# Editing a minibinder against the copper chaperone PCu(A)C

The starting design is a 91-residue minibinder whose second and third helices rest against a patch of strand and loops on the target, the Sphingomonas copper chaperone PCu(A)C. All structures and binding outcomes here are computed, not measured.

Target sequence: MRGAGRMTTIWSGAAAATAMLAACSQPAELRVDSAWIRMPAAAGRPGVVYFTVHGGEAPARLIAISSAWAIRTDMHESMGGPGGMASMKPIDHVDIPARADVAFAPGGRHAMVYGINPAVHVGDTMTFTFTFADGQRIRRIARVVGPAASGPA

Starting binder: SEEEARKPITPDQMEWLKQALEHVAGTGEARSLSEIVRASGRLQIQRAWNQYGLAGNPTARALLAGLFDPEKTEAEYREIARKILRILNAL

Backbone model:
């Protein structure tokens, strides 16, 4: 008459472990980071701003990029072709899946920055505004680096 | 200031000014540009007018005044920017 206590102990241990694992989940937040701008190599050429968008709990759509120190910023996507020939295709938005990272990086998507004010120099910072389809605006400081840079210093 | 407008336009500033005017000539969006871009653009046109003896020219003065007149339409801004570009490219 001493067999009833063994099954209760096993089940209690398993339930506690499951509850603790579920409590580690955190809500995702739409954000932008790792922003840097490469200055134009020659007069009349655009600069390029690079950054990463981190998706939040819901899908988002990046529709505009701007700075008070530049005339306009356009989004482009690299198009690879046969033989490795690259071209730039203009795009008017970028979809950000929930909880996904979407990067603008060398060799991929580019944000081309036209008419950077001559007062902006290598070693400065520029603030960019990232505008989303729902009207959300995220501001981030980008480091200004030289035309030969492959990353944010 | 009038003192800053007496300074000559530099080659880099001239190239930037032409880019700004090309944007306005293509879009008509002069009023929506940032205050920093607009203030810089006005100053550089003033420098170019002073440096090349156009500050007293009635046509050049009207073009500058028109580009920064908030009552202008987009079509008018396009035409004003094109005319200023034509002058600058001839200097």
């Amino acid at each position: 008459m001493r067999g009833a206590g063994r099954m209760t102990t096993i089940w209690s241990g398993a339930a506690a472990a499951t509850a603790m694992l579920a409590a580690c989940s955190q809500p995702a937040e739409l954000r932008v980071d790792s922003a840097w701008i490469r200055m134009p190599a020659a007069a009349g050429r655009p600069g390029v701003v690079y950054f990463t968008v981190h998706g939040g709990e819901a899908p988002a759509r990046l529709i505009a990029i701007s700075s008070a120190w530049a005339i306009r910023t356009d989004m482009h996507e690299s198009m690879g072709g046969p033989g490795g020939m690259a071209s730039m295709k203009p795009i008017d938005h970028v979809d950000i899946p929930a909880r996904a990272d979407v990067a603008f990086a060398p060799g991929g998507r580019h944000a081309m920055v036209y008419g950077i004010n001559p007062a902006v120099h290598v070693g400065d910072t520029m603030t960019f505004t990232f505008t989303f389809a729902d009207g959300q605006r995220i501001r981030r400081i980008a480091r200004v680096v030289g035309p030969a840079a492959s990353g944010p210093a | 200031s009038e003192e800053e407008a007496r300074k000559p336009i530099t080659p880099d500033q001239m190239e930037w000014l032409k880019q700004a005017l090309e944007h306005v000539a293509g879009t008509g969006e002069a009023r929506s540009l940032s205050e920093i871009v607009r203030a810089s653009g006005r100053l550089q046109i003033q420098r170019a007018w002073n440096q090349y003896g156009l500050a007293g020219n009635p046509t050049a003065r009207a073009l500058l005044a028109g580009l920064f007149d908030p009552e202008k339409t987009e079509a008018e801004y396009r035409e004003i920017a094109r005319k200023i570009l034509r002058i600058l490219n001839a200097l």

On binder helix 2, Gln13 lies against target Pro118, while Trp16 hydrogen-bonds to the backbone of target Gly115 and leans on Asn117 and Pro118. Binder Ala20 and His23 both meet target Ile71, a strand residue. From helix 3, binder Ser40 hydrogen-bonds to target Asn117.

Each candidate is made by editing the best binder so far, the incumbent, and is compared with it.

## H23Y and D69N

How does the binder fare with tyrosine at 23 and asparagine at 69?

Prediction: H23Y with D69N scores above the start and becomes the incumbent. Where His23 touches only target Ile71, Tyr23 also reaches Arg72, plausibly because its longer aromatic side chain covers more of the strand. Binder position 69, in a loop, has no lasting target contact in either form. This pair alone cannot assign credit.

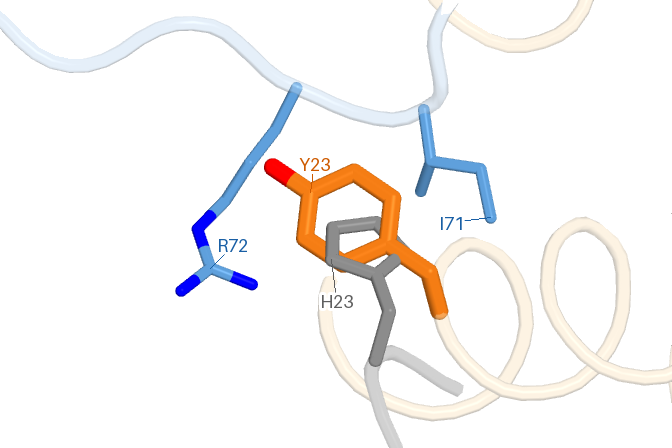
H23Y beside target Ile71 and Arg72, with the old side chain gray, the new one orange and target residues blue. The close-ups each come from a single predicted structure, whose polar contacts are dashed; the text goes by what most predictions agree on, which may be fewer bonds.

## W16T

What happens when threonine replaces the binder's Trp16?

Prediction: W16T brings a large predicted loss. Trp16 spans target Gly115, Asn117 and Pro118, whereas the threonine candidate cannot be placed reliably. Threonine is probably too short to supply either the ring's broad surface or its hydrogen bond.

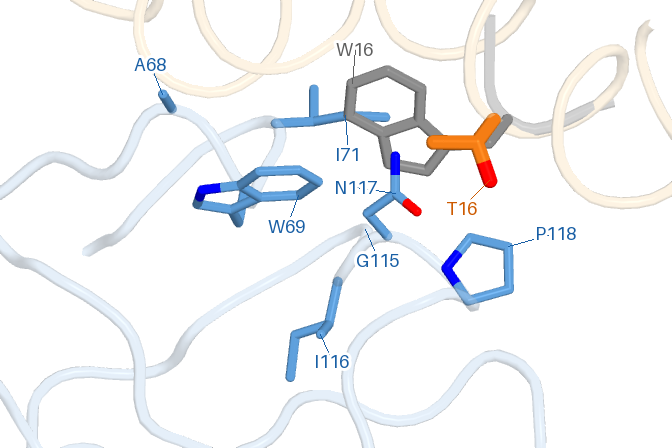
W16T overlaid on the earlier pose, near target Ile71, Gly115, Asn117 and Pro118.

## I36Y and A39Q

What comes of enlarging two side chains on helix 3?

Prediction: I36Y with A39Q scores far below the incumbent. Binder Ile36 grazes target Ser67, Ala68, Ala70 and Ile71, and binder Ala39 sits against Ala68. After the edits, no dependable binding arrangement emerges. Crowding against this loop is a possible cause, and either edit could be responsible.

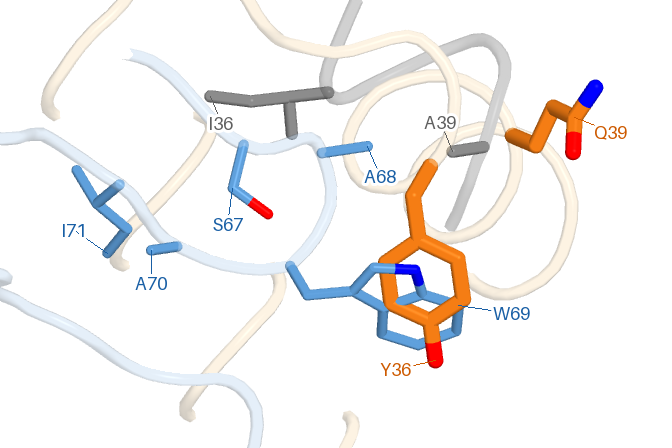
I36Y and A39Q superimposed on the earlier pose, beside target Ser67 through Ile71.

## W16S and Q19L

How do serine at 16 and leucine at 19 affect the binder?

Prediction: The W16S, Q19L candidate is predicted to bind much more weakly. Its position on the target is uncertain. Binder Gln19 only brushes target Ile71, so losing Trp16's hold on the target's Gly115 loop seems the larger problem, although the pair does not separate the effects.

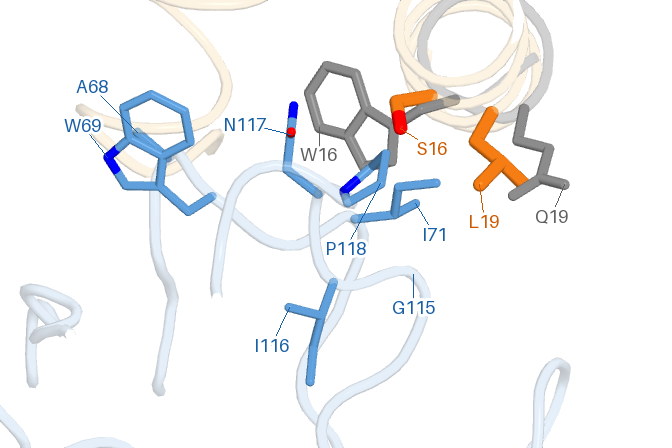
W16S and Q19L laid onto the earlier pose, with target Ile71 and Gly115 through Pro118.

## Y23H

What if binder position 23 returns to histidine while Asn69 stays?

Prediction: Y23H is predicted to be very damaging. Histidine keeps the contact with target Ile71 but gives up Arg72. This reversal isolates position 23 and supports tyrosine as the source of the earlier gain.

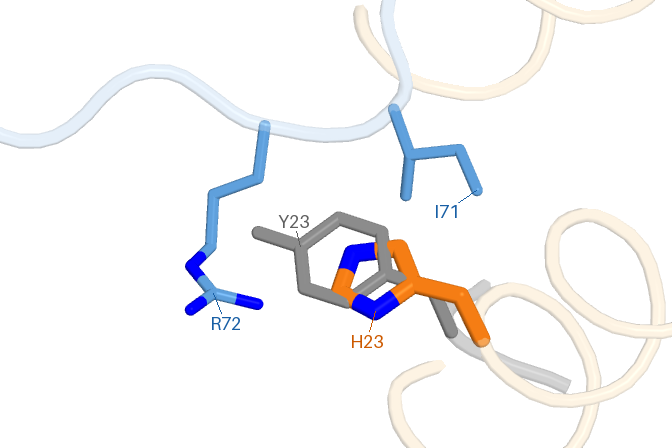
Y23H next to target Ile71 and Arg72.

## Q19L

What does leucine at 19 do with the binder's Trp16 intact?

Prediction: Q19L scores below the incumbent. A glancing contact with target Ile71 gives way to one with Gly115. Binder Trp16 gains packing against Gly115, and both the binder's Ser40 backbone and its Gln44 gain hydrogen bonds to target Asn117. These added contacts do not explain the loss.

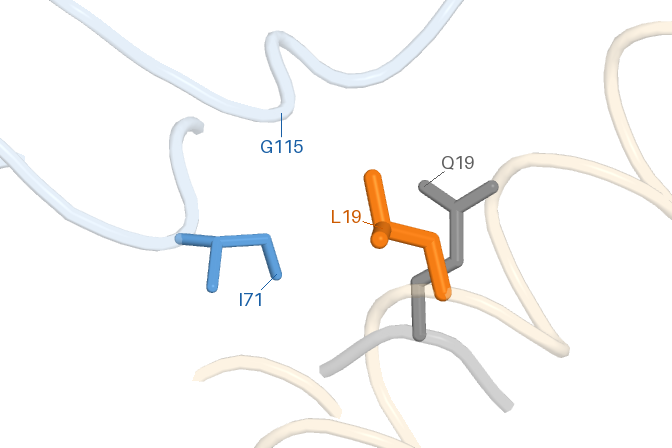
Q19L with target Ile71 and Gly115.

## Q13K

How does a positive charge fare at binder position 13?

Prediction: Q13K is predicted to be tolerated, scoring about level, and the incumbent stays. In the incumbent, Gln13 hydrogen-bonds to target Asn117 and touches Pro118; lysine retains only the latter contact. New packing may compensate: binder Glu15, Trp16 and Val37 meet target Ala43, Gly115 and Ala70, respectively.

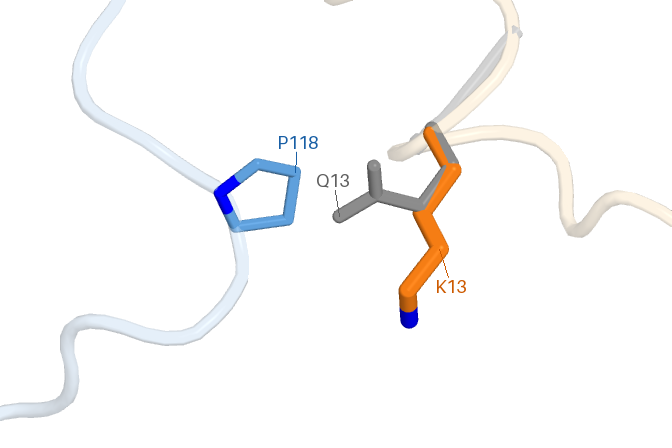
Q13K near target Pro118, with the old binder overlaid on the new pose.

## Q19L and Y23R

What follows from pairing leucine at 19 with arginine at 23?

Prediction: A large predicted loss follows Q19L with Y23R. The incumbent meets target Ile71 lightly through Gln19, and Ile71 and Arg72 through Tyr23, but this candidate finds no convincing fit. Arginine might be repelled by target Arg72, though Q19L is also unfavorable alone.

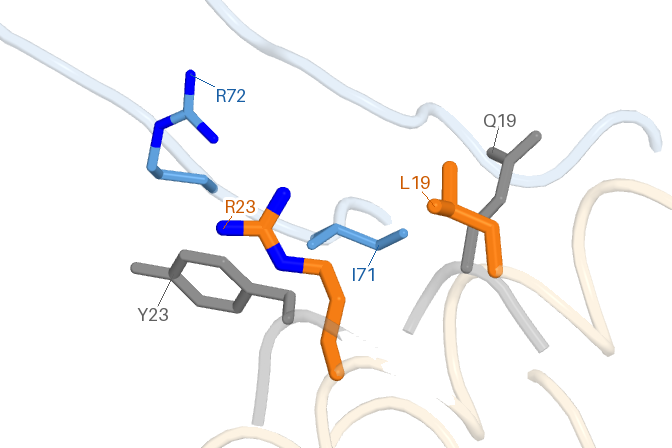
Y23R and Q19L beside target Ile71 and Arg72.

## A39L

How does leucine compare with alanine at 39 on helix 3?

Prediction: A39L scores far below the incumbent. Both side chains rest against target Ala68, so the contacts leave the drop unexplained. A small residue may let the helix sit closer to the target loop, which would also fit the loss in the candidate carrying A39Q.

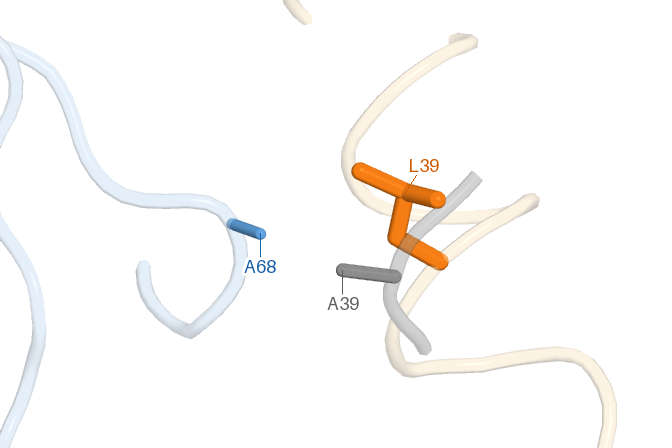
A39L next to target Ala68.

## Y23L

What is the effect of an aliphatic side chain at binder position 23?

Prediction: With Y23L, the design is predicted to bind far more weakly. Tyrosine's contacts with target Ile71 and Arg72 give way to an unresolved placement. Hydrophobicity alone seems insufficient, and the histidine result suggests that a smaller ring falls short too.

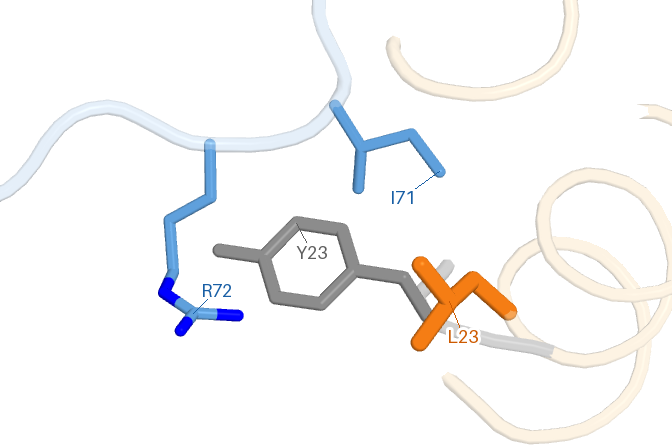
Y23L alongside target Ile71 and Arg72.

## Q13Y

How does tyrosine do at binder position 13?

Prediction: Q13Y gives a predicted loss. Tyrosine stays against target Pro118 but lacks glutamine's hydrogen bond to Asn117, while binder Ser40 gains packing and a backbone hydrogen bond with that asparagine. Lysine loses the same bond without penalty, so the ring's bulk or rigidity is a likelier cause.

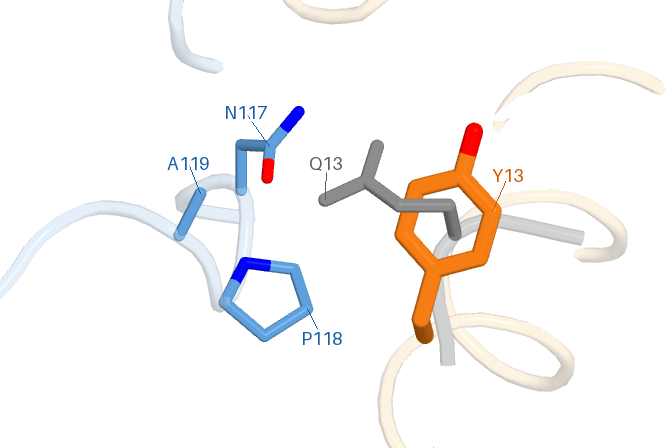
Q13Y with target Asn117, Pro118 and Ala119.

## A20F

What happens when Ala20 on binder helix 2 becomes phenylalanine?

Prediction: A20F is predicted to be advantageous and joins the incumbent. Alanine packs against target Ile71, yet phenylalanine only skims it, so direct contact does not account for the gain. Binder Glu15 now meets target Ala43, and binder Trp16 adds packing against Gly115. The ring may shift how the helix sits, although those contacts also appear with Q13K, without a gain.

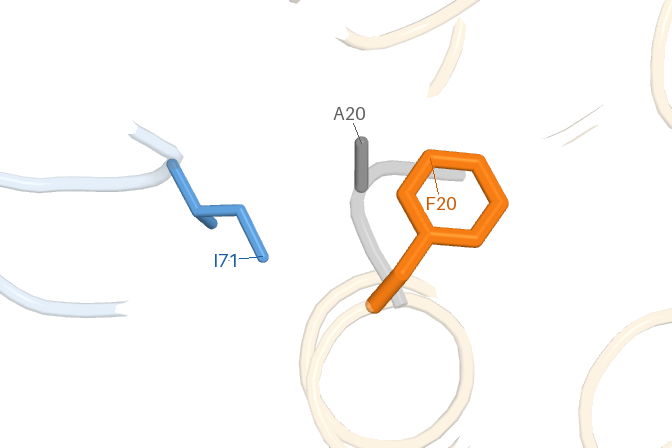
A20F beside target Ile71.

## Y23E and I36L

Where do glutamate at 23 and leucine at 36 leave the design?

Prediction: Together, Y23E and I36L are predicted to be highly damaging. In this incumbent, binder Tyr23 lies on target Ile71, and binder Ile36 on Ala68 and Trp69. The candidate has no trustworthy docked position. A charge beside nonpolar Ile71 could be costly, as could altered branching at 36; neither edit is tested alone.

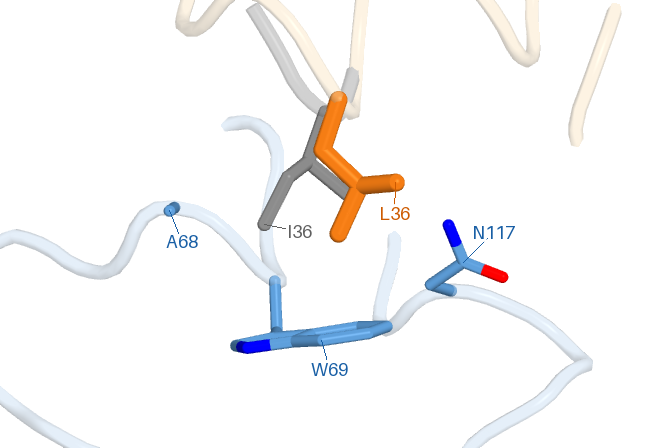
I36L with target Ala68, Trp69 and Asn117.

## E15I

What does exchanging glutamate for isoleucine do on helix 2?

Prediction: The E15I candidate is predicted to bind more tightly and becomes the incumbent. Both residues touch target Ala43, in a loop. A hydrocarbon side chain probably suits that methyl group better than a carboxylate, which is costly to remove from water.

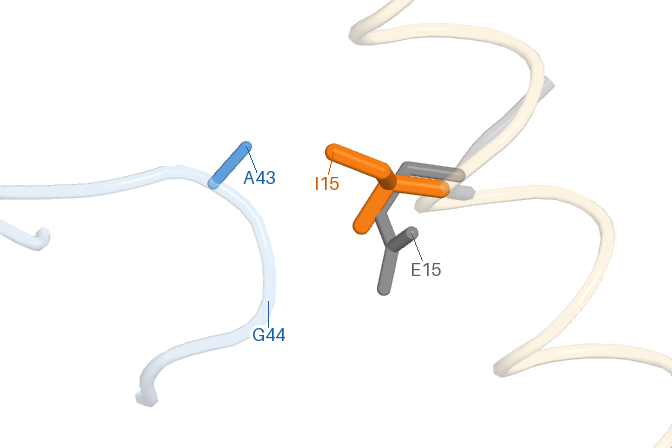
E15I near target Ala43 and Gly44.

## Q44Y

How does tyrosine fare at 44 on binder helix 3?

Prediction: Q44Y yields a predicted gain and is kept. Gln44 has no persistent target contact, whereas Tyr44 reaches target Pro118. Aromatic rings often pack well against proline, which may explain the benefit. Binder Val37 also trades target Ala70 for Ile71.

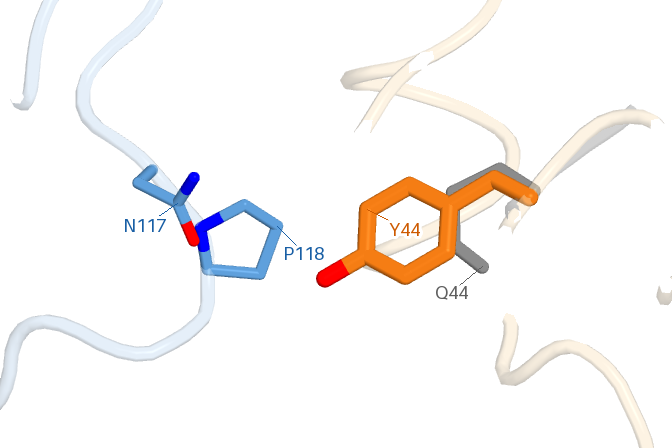
Q44Y beside target Asn117 and Pro118.

## E15I, A20F, H23Y, Q44Y and D69N together

The best design overall carries these five edits. It scores far above the start, and its interface is modelled with confidence.

Final binder: SEEEARKPITPDQMIWLKQFLEYVAGTGEARSLSEIVRASGRLYIQRAWNQYGLAGNPTARALLAGLFNPEKTEAEYREIARKILRILNAL

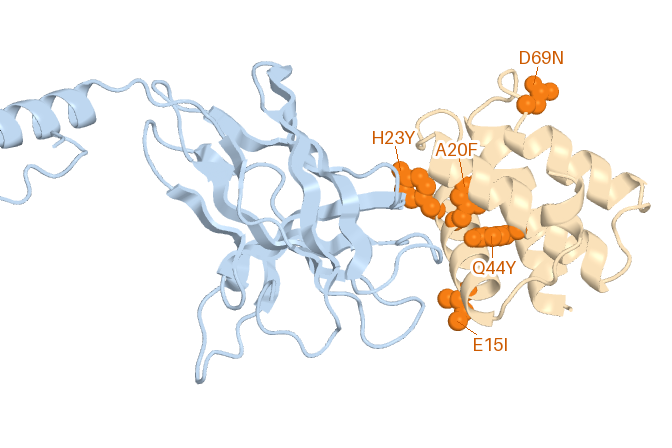
The whole final complex, with the target pale blue, the binder pale orange and side chains that differ from the start as orange spheres.

## What this target wants from a binder

The predictions favor two aromatic anchors on binder helix 2. Trp16 covers target Ile71, Gly115, Asn117 and Pro118 and hydrogen-bonds to the Gly115 backbone, while Tyr23 lies across target Ile71 and Arg72. Around them, they favor nonpolar Ile15 against target Ala43, aromatic Tyr44 against target Pro118, and Phe20, whose benefit may be indirect.

Polar binder residues also have a place. In the final design, Gln19 hydrogen-bonds to the backbone of target Gly44, Ser34 to the backbone of target Ala68, and Ser40 to target Asn117, though neither serine is varied. Binder position 13 accepts glutamine or lysine beside target Pro118. On helix 3, nonpolar Ile36 meets target Ala68 and Trp69, and Val37 meets target Ile71.

In the binder, the predictions argue against shrinking Trp16, replacing Tyr23 with histidine or leucine, enlarging Ala39, and placing tyrosine at 13 or leucine at 19. Charges at 23 and replacements for Ile36 also look unfavorable, but that evidence comes only from paired edits.